The target is a B30.2/SPRY domain-containing protein from Archelosauria, possibly just one domain of it: HDTSVILDPVTAHPDLILSEDQTCVTKGDTTQNVPDNPERFDSSVCVLGSEGFTSGIHYWEMEVGNGGDWWAVGVARESIKRKGWLNFSPVEKIWAVECDWGKYQALDSSVIHLPLNERLGKIGVSLDFKERHVAFYDIDNMVPIYTFKEVSFSDEKIFPFFCIWRTPGKYIKLCDREKS

The starting binder is a nanobody, numbered sequentially along its chain: EVQLVESGGGLVQAGDSLRLSCTASGRIFDRAKMAWFRQAPGKEREFVSVIIWSGDRTDYADSVRGRFSISADSAKNTVYLQMNSLKPEDTAVYYCAVLQYPGGGGYDVDDAYDHWGQGTQVTVSS

Computed backbone of the complex, before any changes:
């Protein structure tokens, strides 16, 4: 159930720089010259994974230790708003954990404080269509962080979701897929 | 559903102090960002200060850092902007705004905010 995730440059906000192998997203210090296609986020500094899922169990890991104080990771429905500012919540079709000014939160029906005093280094995300869960794990400490339950997938493709803003040079990197 | 009402503006002399208030009606989430922006005649609206509603985090635009102080009183559903050492350049309409959920952008970006007050005029004469 380990899933190979890479980033979709067609969806990436112009302030983001993706590595050539599409496994690392960095907050740039200048706006990139990219098309304003319908799929591209133009306000919220986000990018989606290249593959959307409709069934099964999917698991991927990413390094967030160099993400700084302003990032979010999770999943989003395909129909998520691309133009204009998002509010990161399930009402807007996003299920995410974030670092907001150095504090960790789960972005559920309300903003839930996560009492994690150490900086997160590596996060695992599990997407389970049968159980209707999106679960997050602290990989370095091998403990769960948060689980969204009764998630409404609405028979849409569900994409990995990544956001990193404010601080140039900070990045999120998808982990090597060799091991399960 | 959230409404914001600013008060406390007025005409003052350079070097004076003034305190603005912004009172909210409706529910403000604990980690919401409450911010002040200002707009001088003929200029774009610019960021002044932000506070986490039930937190201790604040930030300021460089032009006001050290002179302005933002605070919140959750019991009164109110955010304050204490403005000291006022300069003619601080003359503007001051707006209060709230952002309840993160949106993947800076807290200093005005069009990312959900709800705005009507503004209160601050005029600083030389």
């Amino acid at each position: 159930h380990d899933t190979s995730v890479i980033l979709d440059p067609v969806t990436a906000h112009p302030d983001l720089i993706l590595s050539e192998d599409q496994t690392c997203v960095t907050k740039g210090d200048t706006t990139q010259n990219v098309p304003d296609n319908p799929e591209r986020f133009d306000s919220s500094v986000c990018v989606l994974g290249s593959e959307g899922f409709t069934s099964g169990i999917h698991y991927w890991e990413m390094e967030v230790g160099n993400g700084g104080d302003w990032w979010a990771v999770g999943v989003a429905r395909e129909s998520i708003k691309r133009k204009g500012w998002l509010n990161f919540s399930p009402v807007e079709k996003i299920w995410a954990v974030e670092c907001d000014w150095g504090k960790y939160q789960a972005l559920d029906s309300s903003v839930i404080h996560l009492p994690l005093n150490e900086r997160l280094g590596k996060i695992g995300v599990s997407l389970d269509f049968k159980e209707r869960h999106v679960a997050f794990y602290d990989i370095d400490n091998m403990v769960p962080i948060y689980t969204f339950k009764e998630v409404s997938f609405s028979d849409e493709k569900i994409f990995p979701f990544f956001c990193i803003w404010r601080t140039p040079g900070k990045y999120i990197k998808l982990c090597d897929r060799e091991k399960s | 559903e959230v409404q914001l009402v600013e008060s406390g503006g007025g005409l003052v002399q350079a070097g004076d102090s003034l305190r603005l208030s912004c009172t909210a009606s409706g529910r403000i989430f604990d980690r919401a960002k409450m911010a002040w922006f200002r707009q001088a005649p003929g200029k774009e609206r610019e960021f002044v200060s932000v506070i986490i509603w039930s937190g201790d985090r604040t930030d300021y635009a460089d032009s006001v850092r050290g002179r302005f102080s933002i605070s919140a009183d959750s019991a009164k559903n109110t955010v304050y902007l204490q403005m000291n050492s006022l300069k003619p350049e601080d003359t503007a309409v001051y707006y209060c705004a709230v952002l309840q959920y993160p949106g993947g952008g800076g807290y200093d970006v005005d069009d990312a905010y959900d709800h705005w007050g009507q503004g209160t005029q601050v005029t600083v004469s030389s």

The site combines target strand residues W70, E98, D100, K103, Q105, L107, V111 and W165 with loop residues W85, L86, N87, F88, W101 and R166. At the start, the binder's CDR2 gathers around target W101, while K33 in CDR1 forms a salt bridge with target D100. CDR3 lays a proline and a run of glycines along the surface, hydrogen bonding through its backbone, then reaches target W70, R166 and W85 with side chains.

Nothing here is measured in a lab: every structure and every outcome is computed. Each candidate is made from, and compared with, the best design so far, which I call the template.

The first candidate combines R31->Y in CDR1 with I52->R in CDR2, and its predicted grip on the target tightens. Binder R31 lay against target K103 and Q105, hydrogen bonding to Q105 and the D100 backbone; the tyrosine rests on target V111 instead. Binder I52 only touched target W101, whereas the arginine keeps that contact, forms a salt bridge with D100 and reaches K103 and Q105. Binder D56 also pairs with target K103. The positive charge may be better placed at 52, though the two edits cannot be separated. Both go into the template.

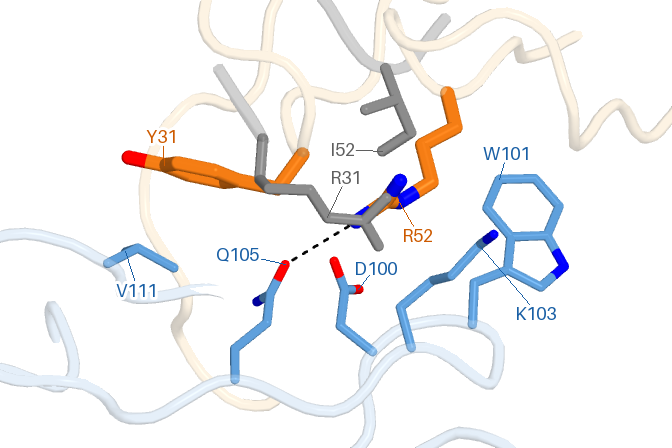
R31->Y and I52->R near target D100, W101, K103, Q105 and V111, with old side chains in gray, new ones in orange and target residues in blue. The close-ups each come from a single predicted structure, whose polar contacts are dashed; the discussion ignores those that don't recur across predictions.

For V50->I in CDR2 with P102->S in CDR3, the model expects binding to fall sharply. In the template, binder V50 touches target W101, and P102 lies against target F88, L107 and V111 while hydrogen bonding to F88, backbone to backbone. The candidate cannot be placed on the target with confidence, so there are no new contacts to interpret. Neither edit is kept.

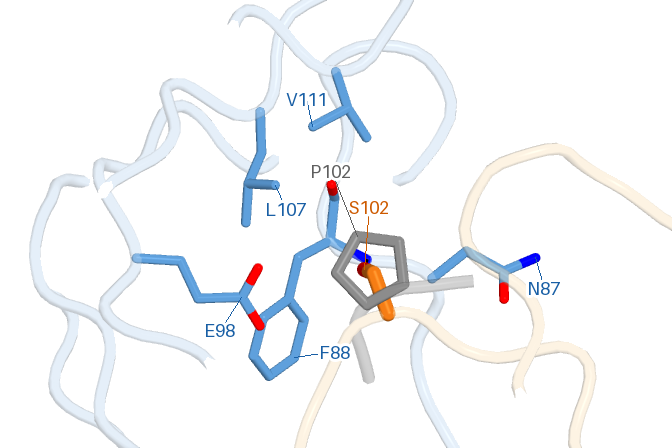
P102->S with target N87, F88, E98, L107 and V111.

Placed in the template, P102->R and G104->I leave predicted binding about where it was. The arginine preserves the bond to target F88 and adds hydrogen bonds to the target backbone at L107, D108 and S109. The isoleucine trades glycine's backbone bond with target V45 for packing among target residues including W70, F88 and W165. All this extra contact brings no clear gain, and the template stands.

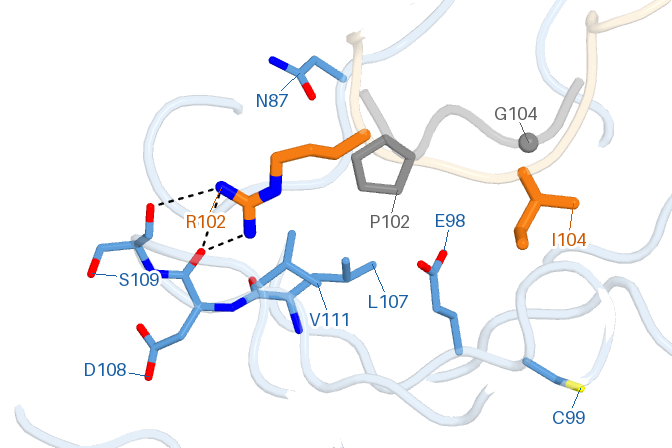
P102->R and G104->I with target N87, E98, L107, D108, S109 and V111.

With P102->L and D108->F, both in CDR3, affinity will probably decrease. The leucine only grazes target N87, giving up proline's packing and the bond to target F88. The phenylalanine lies against target W70 and R166 but cannot reproduce the aspartate's salt bridge with R166. Either loss could be responsible, and the pair is dropped.

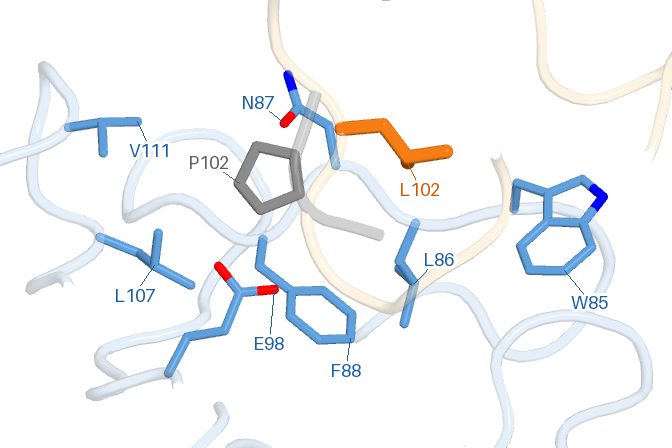
P102->L with target W85, N87, F88, L107 and V111.

The predicted grip of the G105->Y, Y107->E candidate loosens. Binder G105 offered a backbone hydrogen bond to target W165; the tyrosine instead meets target W85, L86 and N87. At binder position 107, a ring touching target W70, W101 and R166 gives way to a carboxylate that pairs with R166 but sits near the like-charged target D100. Binder D108 loses its own bridge to R166, so the candidate seems to exchange one ion pair for another while shedding aromatic packing. It is set aside.

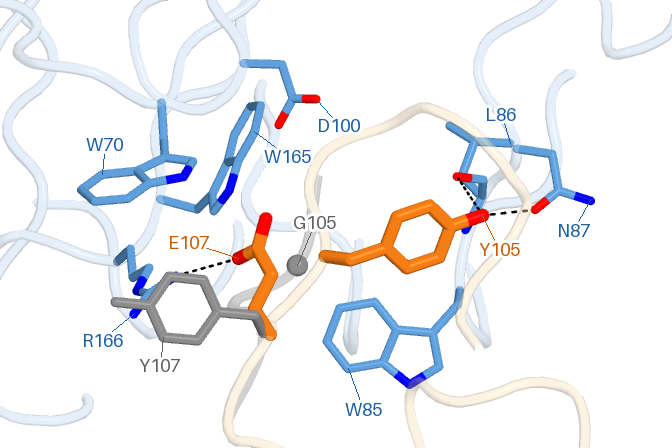
G105->Y and Y107->E with target W70, W85, N87, D100, W165 and R166.

For D59->H in CDR2 together with P102->L, the model expects a steep fall in binding. In the template, D59 touches target W101 and forms a salt bridge with target R166; histidine manages only a hydrogen bond to R166. This time the leucine retains the bond to target F88 and packs against target L107 and V111. That casts suspicion on the lost negative charge, without isolating it. The template is unchanged.

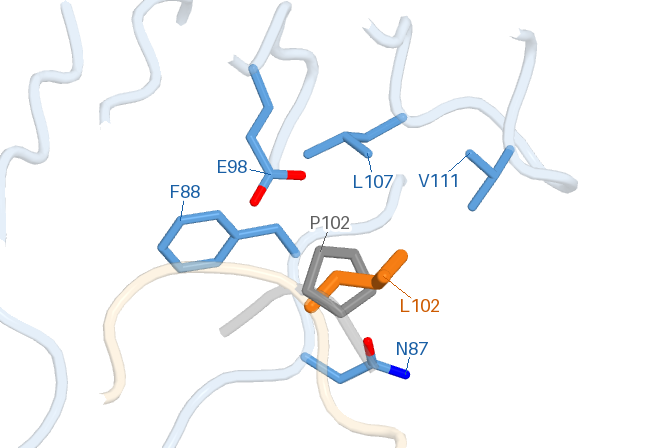
P102->L with target N87, F88, E98, L107 and V111.

On its own, R57->T in CDR2 shifts predicted binding unfavorably. Threonine still touches target W101 but lacks arginine's hydrogen bond to that residue's backbone, and binder D56 loses its salt bridge with target K103. Removing a positive charge from beside K103 might have been expected to help, but the long side chain may matter more for seating this loop. R57 stays.

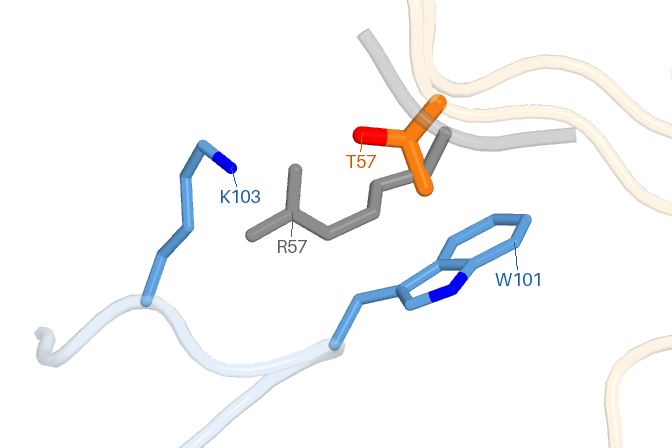
R57->T with target W101 and K103.

Given T58->V and D59->W, affinity will probably drop. Binder residue 58 hardly reaches target W101 in either form. Tryptophan at 59 packs against W101, as the aspartate already did, and forfeits the salt bridge with target R166. A larger hydrophobic surface appears to be a poor substitute for that charge, and neither edit goes forward.

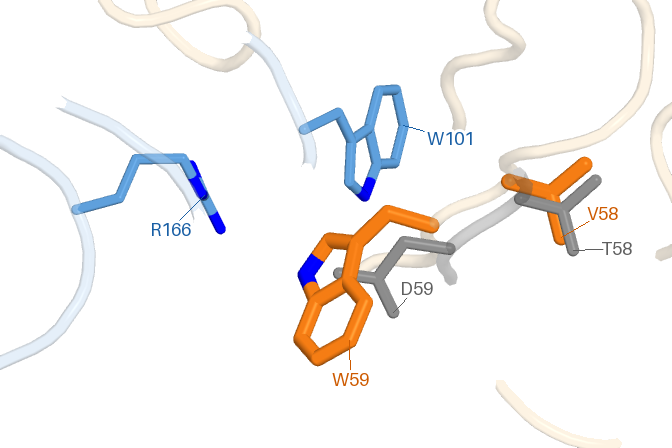
T58->V and D59->W with target W101 and R166.

With R52->G alone, the modelled grip loosens. Glycine makes only glancing contact with target W101 and loses the salt bridge to target D100, the packing on K103 and the hydrogen bond to Q105. Binder D59 also slips off W101. This shows that the arginine contributes in the model, though the comparison is with glycine and not the original isoleucine. R52 is retained.

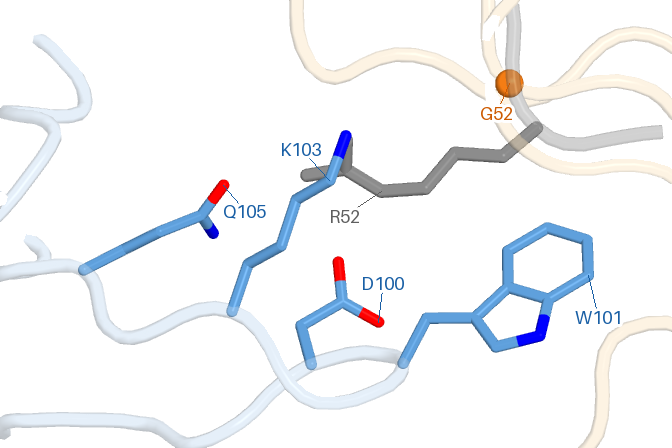
R52->G with target D100, W101, K103 and Q105.

For D59->K, the model expects weaker binding. Lysine keeps the contact with target W101, but the salt bridge with target R166 disappears, and no other contact changes. This is the cleanest evidence that binder position 59 is valued for its negative charge, and it agrees with the histidine and tryptophan candidates. The aspartate remains.

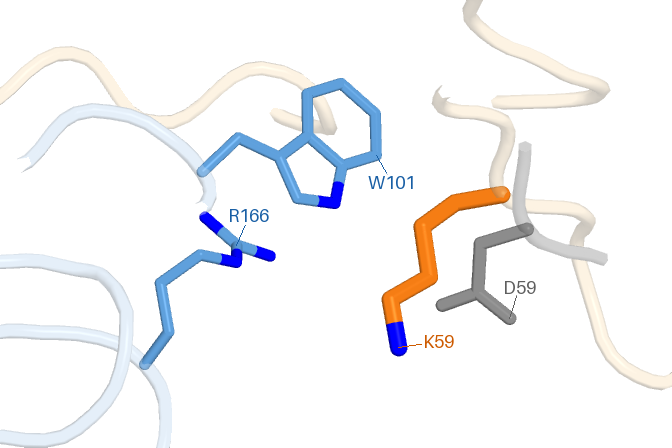
D59->K with target W101 and R166.

Putting K33->R into the template's CDR1 shifts predicted binding strongly for the worse. Arginine still pairs with target D100 and touches target W101, but loses lysine's packing against target W70. The contacts hardly explain so large an effect; perhaps the broad guanidinium group fits badly where a slender lysine runs between the two tryptophans. K33 is kept.

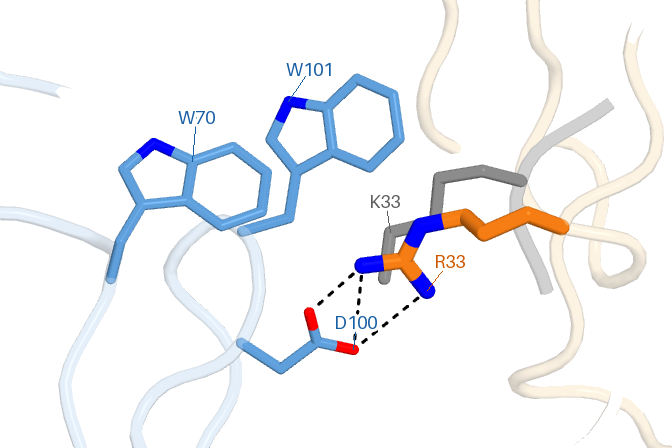
K33->R with target W70, D100 and W101.

With Y31->I and Y107->R, affinity will probably decrease greatly. The edits remove one tyrosine from target V111 and another from target W70, W101 and R166, and the model finds no reliable way to dock the result. An arginine beside target R166 could be repelled, but that is conjecture, and the blame cannot be divided. Both tyrosines stay.

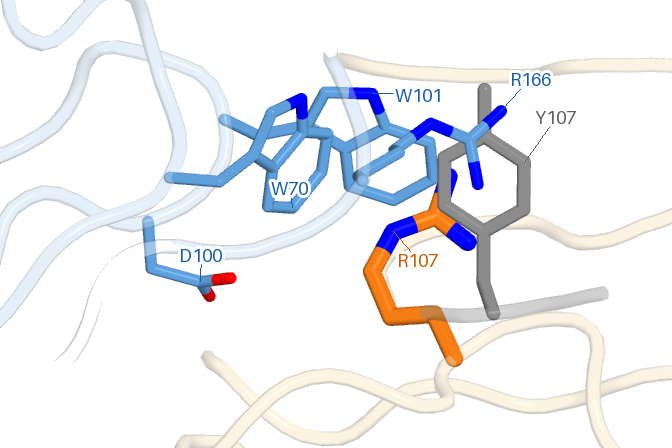
Y107->R with target W70, D100, W101 and R166.

The predicted grip of the P102->G candidate tightens. Glycine gives up proline's packing on target F88, L107 and V111 while keeping the backbone bond to F88. Elsewhere, binder G105 gains a backbone hydrogen bond to target R166, and binder R52 swaps its bond to target Q105 for bonds to the backbone of target D100 and W101. Binder R57 loses its own bond to W101, so that one is evidently dispensable here. I suspect that glycine's backbone freedom, which serine, leucine and arginine lack, lets the interface settle. This becomes the template.

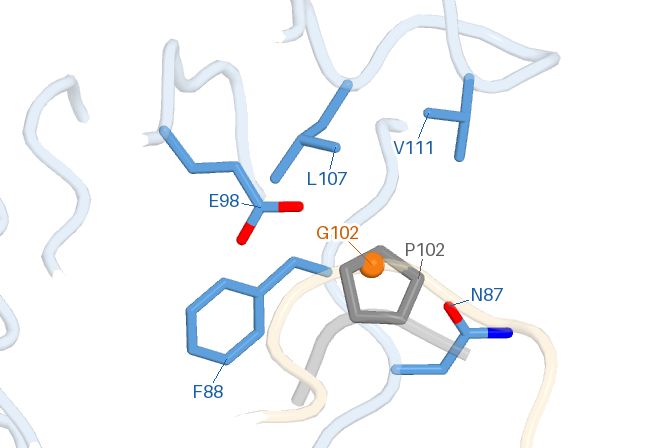
P102->G with target N87, F88, E98, L107 and V111.

For G103->I, one residue along CDR3, the model expects binding to fall. In the new template, G103 hydrogen bonds through its backbone to target E98. Isoleucine bonds to target S44 instead and packs against target W85, while the R52 bridge to target D100 and the G105 bond to target R166 are lost. The branched side chain seems to reroute the loop at the expense of contacts elsewhere, and it is not adopted.

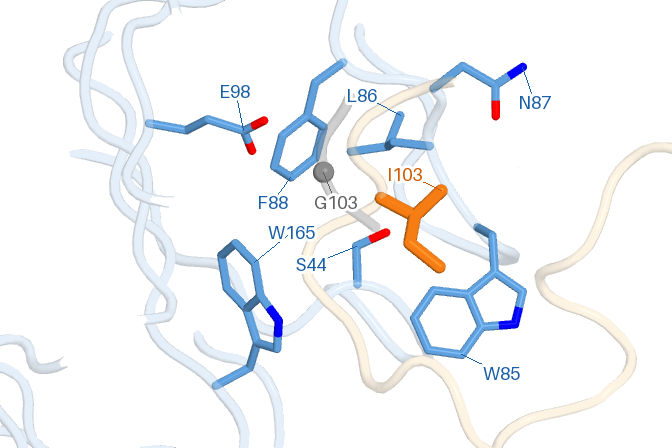
G103->I with target S44, W85, F88, E98 and W165.

Introduced together, R52->D and Y107->S move predicted binding far in the unfavorable direction. The aspartate finds a salt bridge with target K103 and still touches W101, but abandons arginine's bridge to D100 and its backbone bonds. Serine keeps a hydrogen bond to target R166 without any of tyrosine's packing on W70, W101 and R166. The polar contacts that remain apparently cannot cover these losses, so the template holds.

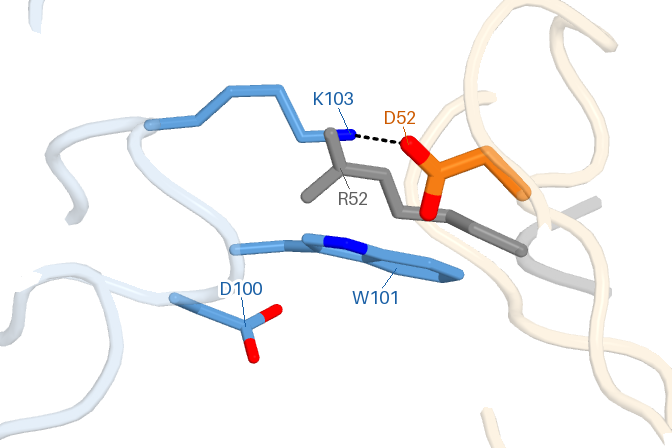
R52->D with target D100, W101 and K103.

In the case of K33->S with R57->F, affinity will probably drop steeply. Serine makes no stable contact, leaving target D100, W70 and W101 without the lysine. Phenylalanine touches target W70 as well as W101, but the whole binder shifts, V50 leaves W101, and R52 loses its bonds to the target backbone. Losing the lysine is a plausible cause, although R57 changes too. Both edits are discarded.

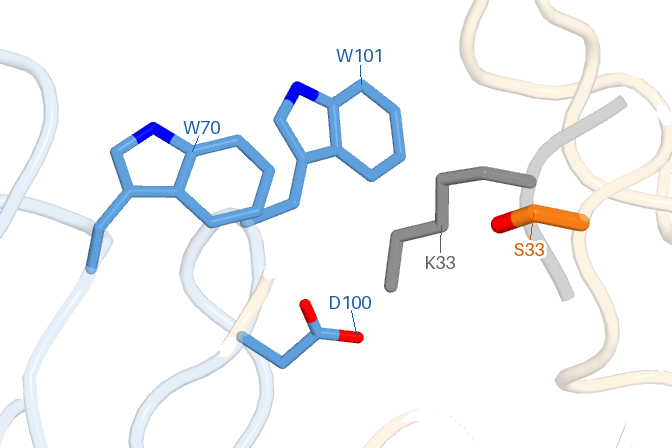
K33->S with target W70, D100 and W101.

With G105->I, the modelled grip loosens greatly. Isoleucine packs against target W85 and L86 but loses glycine's backbone bond to target R166. Binder R52 and D56 also lose their salt bridges to target D100 and K103. Like the earlier tyrosine here, the side chain lands by W85, which suggests that bulk pulls the loop off its preferred path. G105 stays.

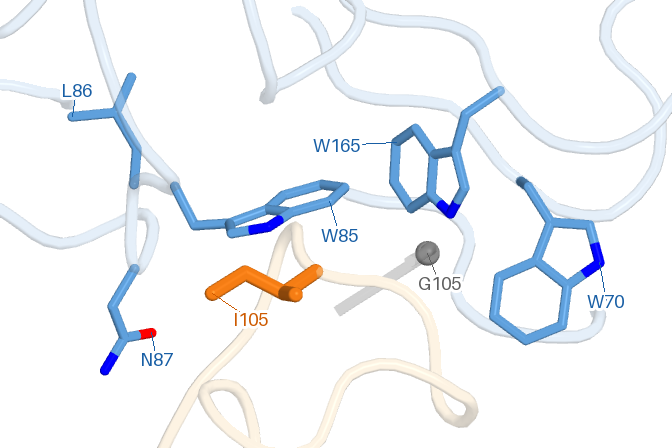
G105->I with target W70, W85, L86, N87 and W165.

The best design overall carries R31->Y, I52->R and P102->G. It has a confidently modelled interface and is predicted to bind far better than the starting nanobody: EVQLVESGGGLVQAGDSLRLSCTASGRIFDYAKMAWFRQAPGKEREFVSVIRWSGDRTDYADSVRGRFSISADSAKNTVYLQMNSLKPEDTAVYYCAVLQYGGGGGYDVDDAYDHWGQGTQVTVSS

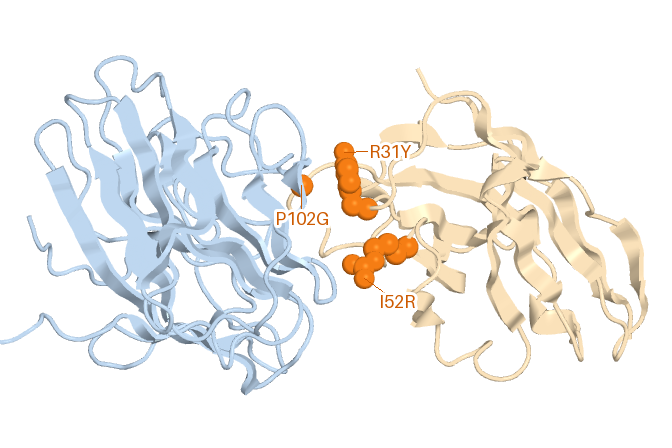
The whole final complex, with the target in pale blue, the binder in pale orange and the side chains that differ from the start as orange spheres.

The predictions favor a binder that surrounds target W101 and answers the charges on either side of it. Target D100 is met by lysine at binder position 33, where even arginine does badly, and by arginine at 52. Target R166 is met by aspartates at binder positions 59 and 108, with the firmer evidence for 59, and target K103 by binder D56. Binder V50 and R57 add packing around W101, and arginine is preferred to threonine at 57. Tyrosine at binder position 107 spans target W70, W101 and R166, though its replacements are only tested alongside other edits. Binder Y31 covers target V111, Y101 rests on target N87, and V109 and A112 lie against target W85.

In the middle of CDR3, the predictions favor glycines at binder positions 102, 103 and 105, whose backbone hydrogen bonds reach target F88, E98 and R166. They argue against bulky side chains at 103 or 105, against removing or reversing the charges that face target D100 and R166, and against assuming that more contact means the model will predict tighter binding.